A binder for this site must cover exposed, water-avoiding side chains without stranding the charged groups beside them. The target is a polymerase beta nucleotidyltransferase domain-containing protein from Bacillota, and the site is a mostly helical surface where methionine, leucine and aromatic residues lie near glutamates.

Target sequence: MPVKKYTIEEIKAIVEPIARKYGVARVYLFGSYARGDVIENSDVDFRVDKGSLKGMFALCGLYTELEEALEMKVDVFTTGSLEDDFLQKIKNEEILLYAE

Starting nanobody: QVQLVESGGGLVQAGGSLRLSCAASGLTDSIIDMAWFRRAPGKEREFVAAISFIFDLTEYADSVKGRFTISRDHAKNTVSLQMNSLRPEDTAVYYCAAVLKGQRHPGPEPGSIPYWGQGTRVTVSA

The predicted pose of the binder on its target:
């Protein structure tokens, strides 16, 4: 997929309706897009607090809709799937994009 | 594109077991999920089990939980369905399905699934 350069506000605008559709409690941006050091082929990294989102199909749907809407490779991580030390590192850089 | 070939169907007595396999070829690096659906005589296809390649999660229809296990052999590009404690109600043609990256994820509804195999018949005798 082509690499697109989005501002944080553009990512937020794209993410908000999708996160609401899937019942997500919170979405955070982290990684290179949050730090501002994006390179070619950087993924857009999201941390998600699931809220009412349940099951494999809903999680996969969230992933595919985000990737389709952004036209870029994304990674989606649920908070519960992250190791504590990794979570602490991303909390220093993450940006809240959506809260219900 | 992707080609899916099911195998392992047959005739089995109630309480018995079968193992179905689905071999994928083609754009296999693009597959994000694989699933099993089934169609009983005179009925519509229904969801049985799915496995996500992205999240390493599985999901099962309530009617098969505890009896069926979906698994992936990444080295062979195959997905298997281990079916234990089979009942006459499990009699159906079983279809393998795949969802590829870049497609809208259909969920468990059969009408949106883009890639299907030809099916393998399972008959469970009383």
């Amino acid at each position: 997929m082509p690499v697109k350069k989005y501002t944080i506000e553009e990512i937020k605008a794209i993410v908000e309706p999708i996160a609401r559709k899937y019942g997500v409690a919170r979405v955070y941006l982290f990684g290179s897009y949050a730090r501002g050091d994006v390179i070619e082929n950087s993924d857009v990294d999201f941390r998600v607090d699931k809220g009412s989102l349940k099951g494999m199909f809903a999680l996969c749907g969230l992933y595919t809709e985000l990737e389709e809407a952004l036209e870029m490779k994304v990674d989606v991580f649920t908070t519960g799937s992250l190791e504590d030390d990794f979570l602490q590192k991303i909390k220093n850089e993450e940006i809240l994009l959506y809260a219900e | 594109q992707v080609q899916l070939v099911e195998s392992g169907g047959g005739l089995v007595q109630a309480g018995g077991s079968l193992r179905l396999s689905c071999a994928a070829s083609g754009l296999t690096d693009s597959i994000i999920d694989m699933a099993w659906f089934r169609r009983a005589p005179g009925k519509e296809r229904e969801f049985v089990a799915a496995i996500s390649f992205i999240f390493d999660l599985t999901e099962y229809a309530d009617s098969v939980k505890g009896r069926f296990t979906i698994s992936r052999d990444h080295a062979k590009n195959t997905v298997s369905l281990q079916m234990n404690s089979l009942r006459p109600e499990d009699t159906a043609v079983y279809y393998c399905a795949a969802v590829l990256k870049g497609q809208r994820h259909p969920g468990p509804e059969p009408g949106s699934i883009p890639y299907w195999g030809q099916g393998t018949r399972v008959t469970v005798s009383a």

All structures and binding outcomes here are computed predictions, not measurements. Numbering runs sequentially along each chain, without an antibody scheme. Edits always belong to the binder, whose binding loops are CDR1, CDR2 and CDR3. Each step modifies the current lead, initially the starting nanobody.

## Step 1

The edits are D29S, E59Y, K101R and P108A. In CDR1, D29 has no steady contact, while E59 in CDR2 rests on target M56 and hydrogen-bonds to its backbone. In CDR3, K101 forms a salt bridge with target E67, and P108 touches target F57. The prediction is that binding is down. No reliable pose emerges to show which edit is responsible.

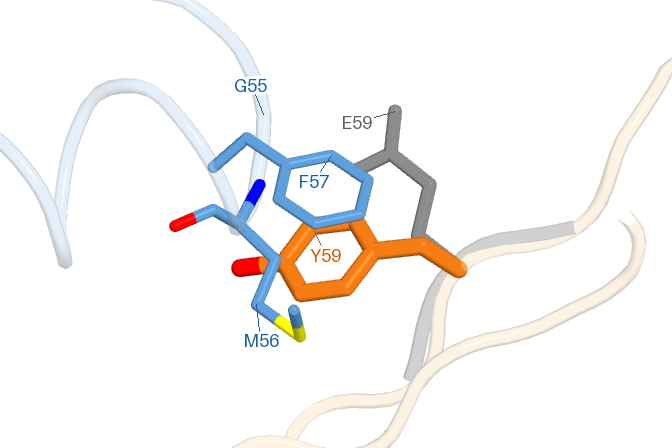
E59Y is overlaid on the earlier pose near target G55, M56 and F57, with the old side chain gray, the new orange and target residues blue. Dashes in these pictures mark polar contacts in a single prediction; the text goes by what most predictions agree on, which may be fewer bonds.

## Step 2

E59Y now accompanies D33A, which trims a CDR1 aspartate lying against target C60. After these edits, the binder is expected to hold on more loosely than the current lead does. Its placement is uncertain, so contacts cannot explain the loss.

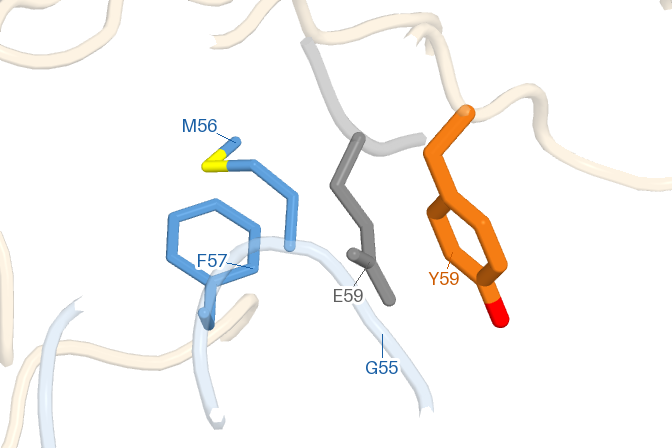
E59Y is shown with target G55, M56 and F57.

## Step 3

This step combines I32L, D33A, F53W and H105I. I32 grazes target T64, D33 touches target C60, and F53 has no steady partner. In CDR3, H105 lies across target F57, C60, G61 and T64. According to the structural model, the combination greatly increases binding, and it becomes the current lead.

The pose shifts. L32 meets target C60 and Y63, A33 meets target M56, and neither W53 nor I105 holds a contact. Target F57 trades binder F47, A50 and P108 for A35, F37 and A97. Better nonpolar packing by CDR1 may contribute, although no edit is isolated.

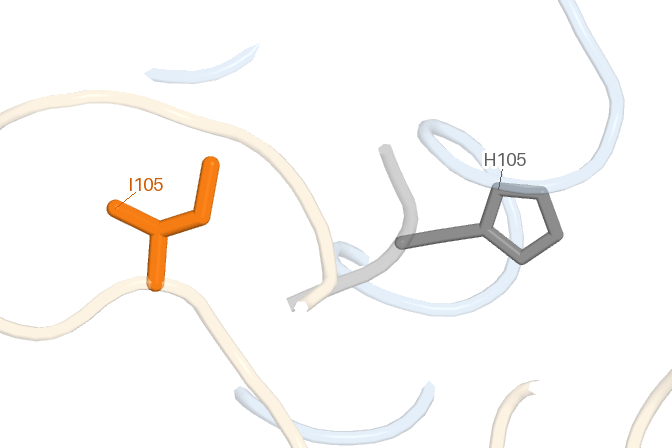
H105I is shown with the old binder overlaid on the new pose.

## Step 4

E59L removes the group that hydrogen-bonds to target M56, and P110F replaces a CDR3 proline resting on target K21 and Y22. The variant's predicted affinity sinks far below the current lead's. No dependable pose results, but a lost polar contact or a distorted loop could be responsible.

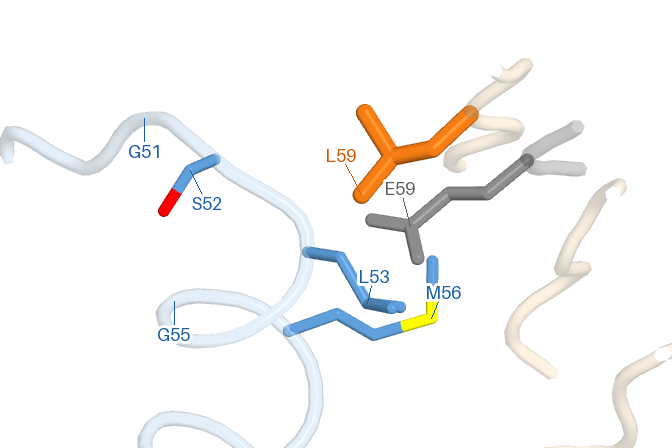
E59L is shown with target G51, S52, L53, G55 and M56.

## Step 5

The edits are F55K and G111F. In CDR2, F55 covers target L59, C60 and Y63, while G111 in CDR3 skims target Y22, F57 and G61. What happens to modelled binding is that it goes down sharply. The pose is unresolved, though a charge on that nonpolar patch and bulk in place of glycine are both plausible costs.

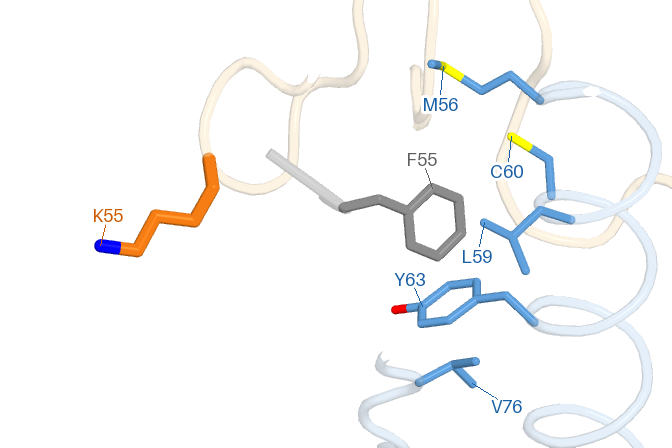
F55K is overlaid on the earlier pose near target M56, L59, C60, Y63 and V76.

## Step 6

E59Y joins V99A, Q103S and I105L in CDR3. E59 bonds to target M56, V99 touches target F57 and C60, Q103 grazes target T64, and I105 has no steady partner. For this variant, computed affinity declines steeply. Without a trustworthy pose, the cause remains open.

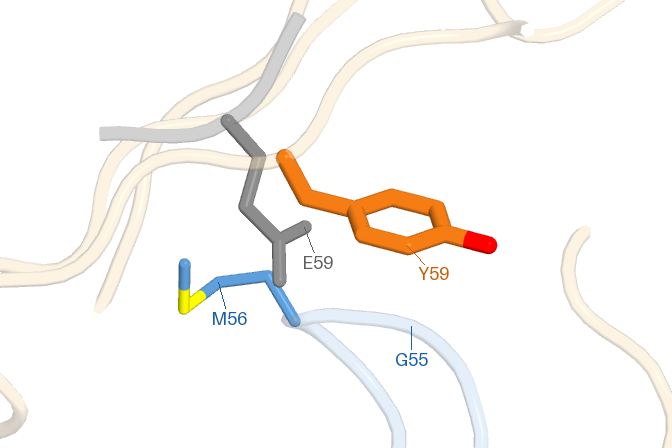
E59Y is shown with target G55 and M56.

## Step 7

L100M and I113F alter CDR3, where L100 brushes target T64 and I113 makes no lasting contact. The prediction is that binding is up, and both edits are carried forward.

In a shifted pose, F113 meets target F57, which returns from binder A35, F37 and A97 to F47 and A50. Binder F55 regains target V76. Aromatic packing by F113 is a likely reason, though M100, with no steady contact, could act through loop shape.

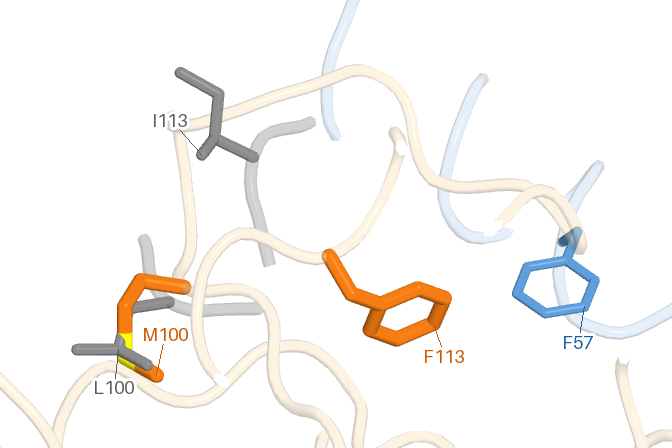
I113F and L100M are shown with target F57, the old binder overlaid on the new pose.

## Step 8

The edits are W53F, E59Y, I105L and P106Y. W53 has no steady partner, and E59 bonds to target M56 while touching target F57. I105 now lies on target T64 and E65, and P106 on target F57 and C60. The variant is expected to hold on more loosely than the current lead does.

Y59 keeps only target F57, L105 moves to target F57 and C60, and F53 and Y106 lack steady contacts. Binder A50 and F113 leave target F57, which may outweigh a new salt bridge from binder R104 to target E68.

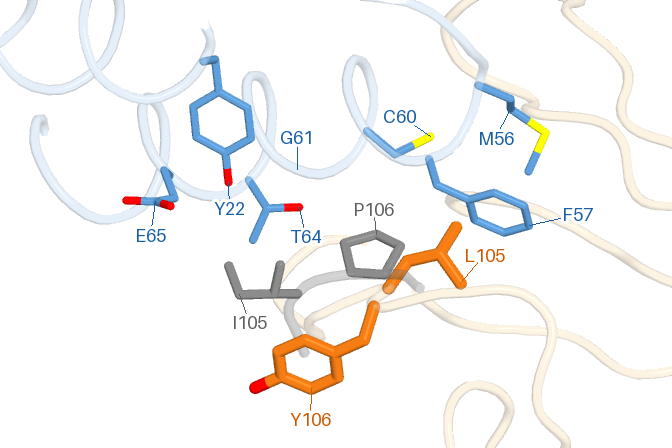
I105L and P106Y are shown with target F57, C60, T64 and E65.

## Step 9

This step makes L32G, I51N, G107E and F113R. L32 sits against target C60 and Y63, and F113 against target F57. I51 and G107 graze target M56 and F57, respectively. According to the structural model, the set greatly decreases binding. No pose is reliable, but losing nonpolar packing at binder positions 32 and 113 is a reasonable explanation.

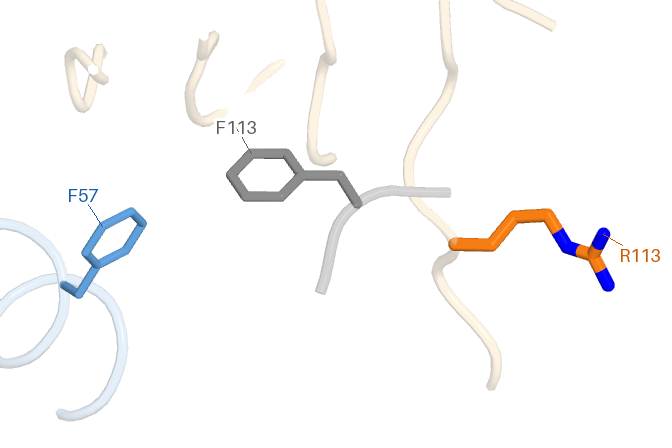
F113R is overlaid on the earlier pose beside target F57.

## Step 10

E59Y and P106Y now come with Q103S and I105H. Q103 has no steady contact, and the other positions start as in step 8. Predicted affinity sinks far below the current lead's.

Y106 covers target F57, C60, G61 and T64, hydrogen-bonding to the last, which S103 also brushes. These additions apparently fail to compensate as Y59 loses the bond to target M56 and H105 disengages.

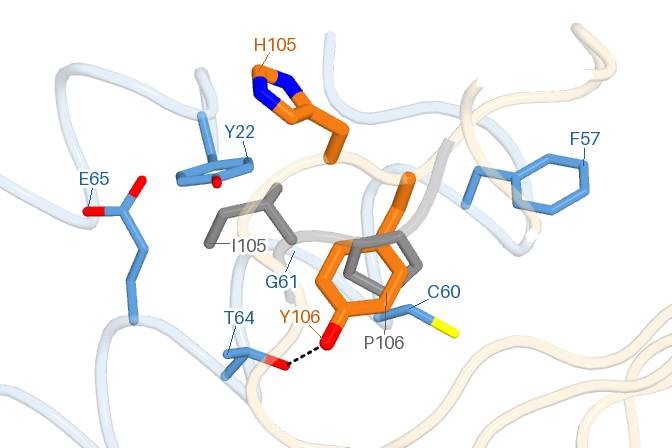
P106Y and I105H are shown with target F57, C60, G61, T64 and E65.

## Step 11

The edits are W53L, E59Y, V99A and I105L. W53 and V99 lack steady contacts here, E59 engages target M56 and F57, and I105 touches target T64 and E65. Modelled binding goes down.

Y59 keeps both neighbors without the hydrogen bond, and L105 moves onto target F57 and C60. Binder F47 and A50 lose target F57, and P106 loses target C60. As in step 8, disturbed packing may cost more than a salt bridge from R104 to target E68 repays.

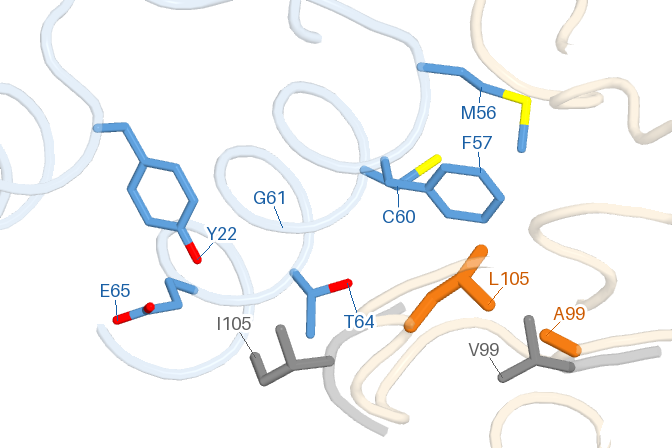
I105L and V99A are shown with target F57, C60, T64 and E65.

## Step 12

P106L and G107Y replace a proline lying on target F57 and C60 and a glycine skimming target F57. For this variant, computed affinity declines sharply.

L106 turns to target Y22, while Y107 only grazes target F57. Binder I105 leaves target T64 and E65 for F57, and R104 pairs with target E65 but approaches the like-charged K21. Proline and glycine have unusual backbone preferences, so replacing both probably reshapes the loop.

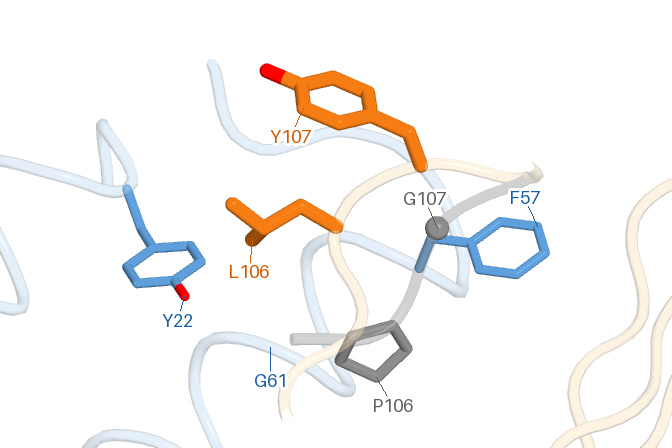
P106L and G107Y are shown with target Y22, F57 and G61, the old binder overlaid on the new pose.

## Step 13

E59S shortens the residue engaging target M56 and F57, and G107E adds a charge where glycine brushes target F57. The prediction is that binding is about flat, so the current lead stays. Both new residues keep their contact with target F57, but the hydrogen bond disappears. That suggests the bond is dispensable and cannot alone explain the losses with Y59 or L59 in the binder.

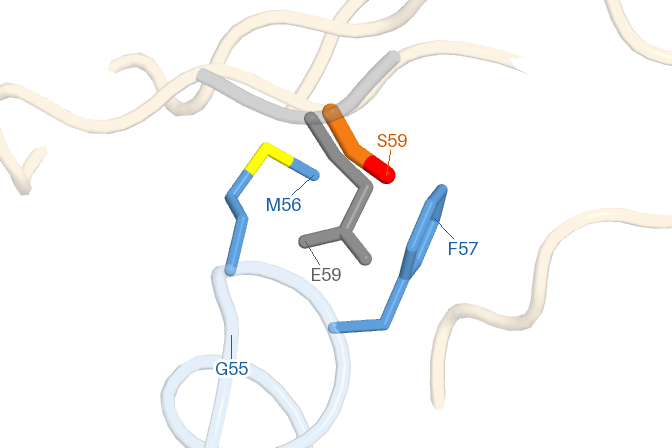
E59S is shown with target G55, M56 and F57.

## Step 14

A33V enlarges a residue grazing target M56, and F55G removes the ring covering target L59, C60, Y63 and V76. The binder is expected to hold on far more loosely than the current lead does. Binder G55 has no steady contact. Although V33 and E59 settle against target M56, and L57 against target L59, they seemingly cannot replace the ring.

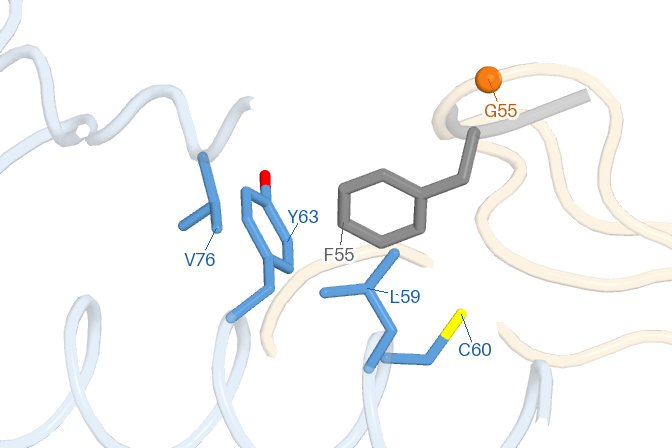
F55G is shown with target L59, C60, Y63 and V76.

## Step 15

The edits are A33D, I51F, W53F and I105H. A33 and I51 skim target M56, W53 has no steady partner, and I105 touches target T64 and E65. According to the structural model, the set increases binding, and it becomes the current lead.

D33 and F51 touch the target only lightly, F53 stays clear, and H105 keeps target E65. Binder E59 gains packing with target M56, and P106 with target G61 and T64, so the benefit may be indirect.

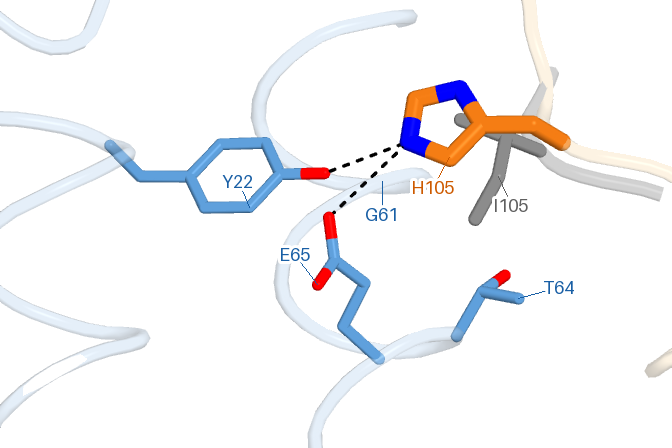
I105H is shown with target Y22, G61, T64 and E65.

## Step 16

L57F and E59L change CDR2 residues resting on target M56. E59 also bonds to that residue's backbone and touches target F57. Predicted affinity sinks far below the current lead's. No dependable pose remains, so crowding around target M56 is only a possibility.

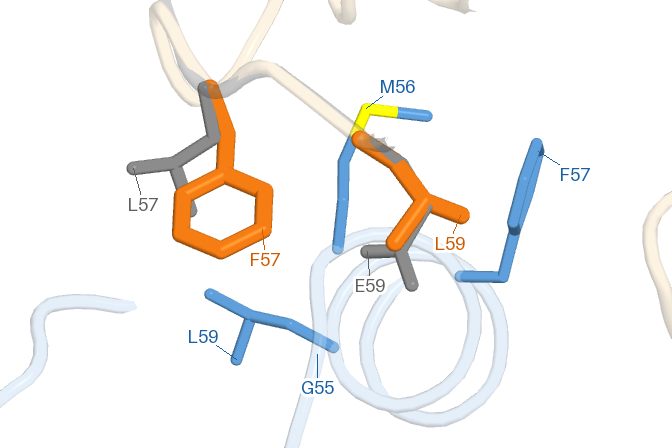
E59L and L57F are overlaid on the earlier pose near target G55, M56, F57 and L59.

## What the target favors

The best design overall comes from step 15: QVQLVESGGGLVQAGGSLRLSCAASGLTDSILDMAWFRRAPGKEREFVAAFSFIFDLTEYADSVKGRFTISRDHAKNTVSLQMNSLRPEDTAVYYCAAVMKGQRHPGPEPGSFPYWGQGTRVTVSA

It differs from the start by I32L, I51F, L100M and I113F, and is predicted to bind far better, with a confidently modelled interface.

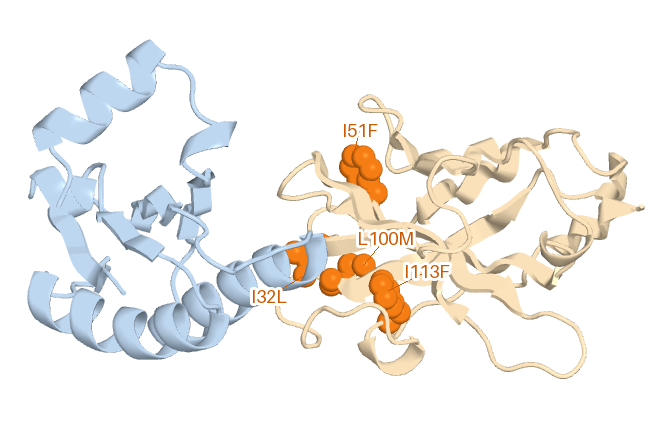
The final complex shows the target in pale blue and the binder in pale orange, with side chains that differ from the start as orange spheres.

The predictions favor broad nonpolar coverage. Binder F55 supplies a ring across target L59, C60, Y63 and V76, with aliphatic L32 and I54 alongside on target Y63. Binder F47, A50, P108 and F113 surround target F57, while A50, S52 and L57 cradle target M56. Proline at binder position 106 fits against target C60, G61 and T64, and position 59 appears to suit glutamate or a small polar serine.

The predictions argue against stripping or charging the side chains at binder positions 32, 55 and 113, replacing P106, or placing tyrosine or leucine at 59. An added salt bridge at the rim does not rescue variants with disturbed packing. Because every variant carries several edits, each preference remains an inference.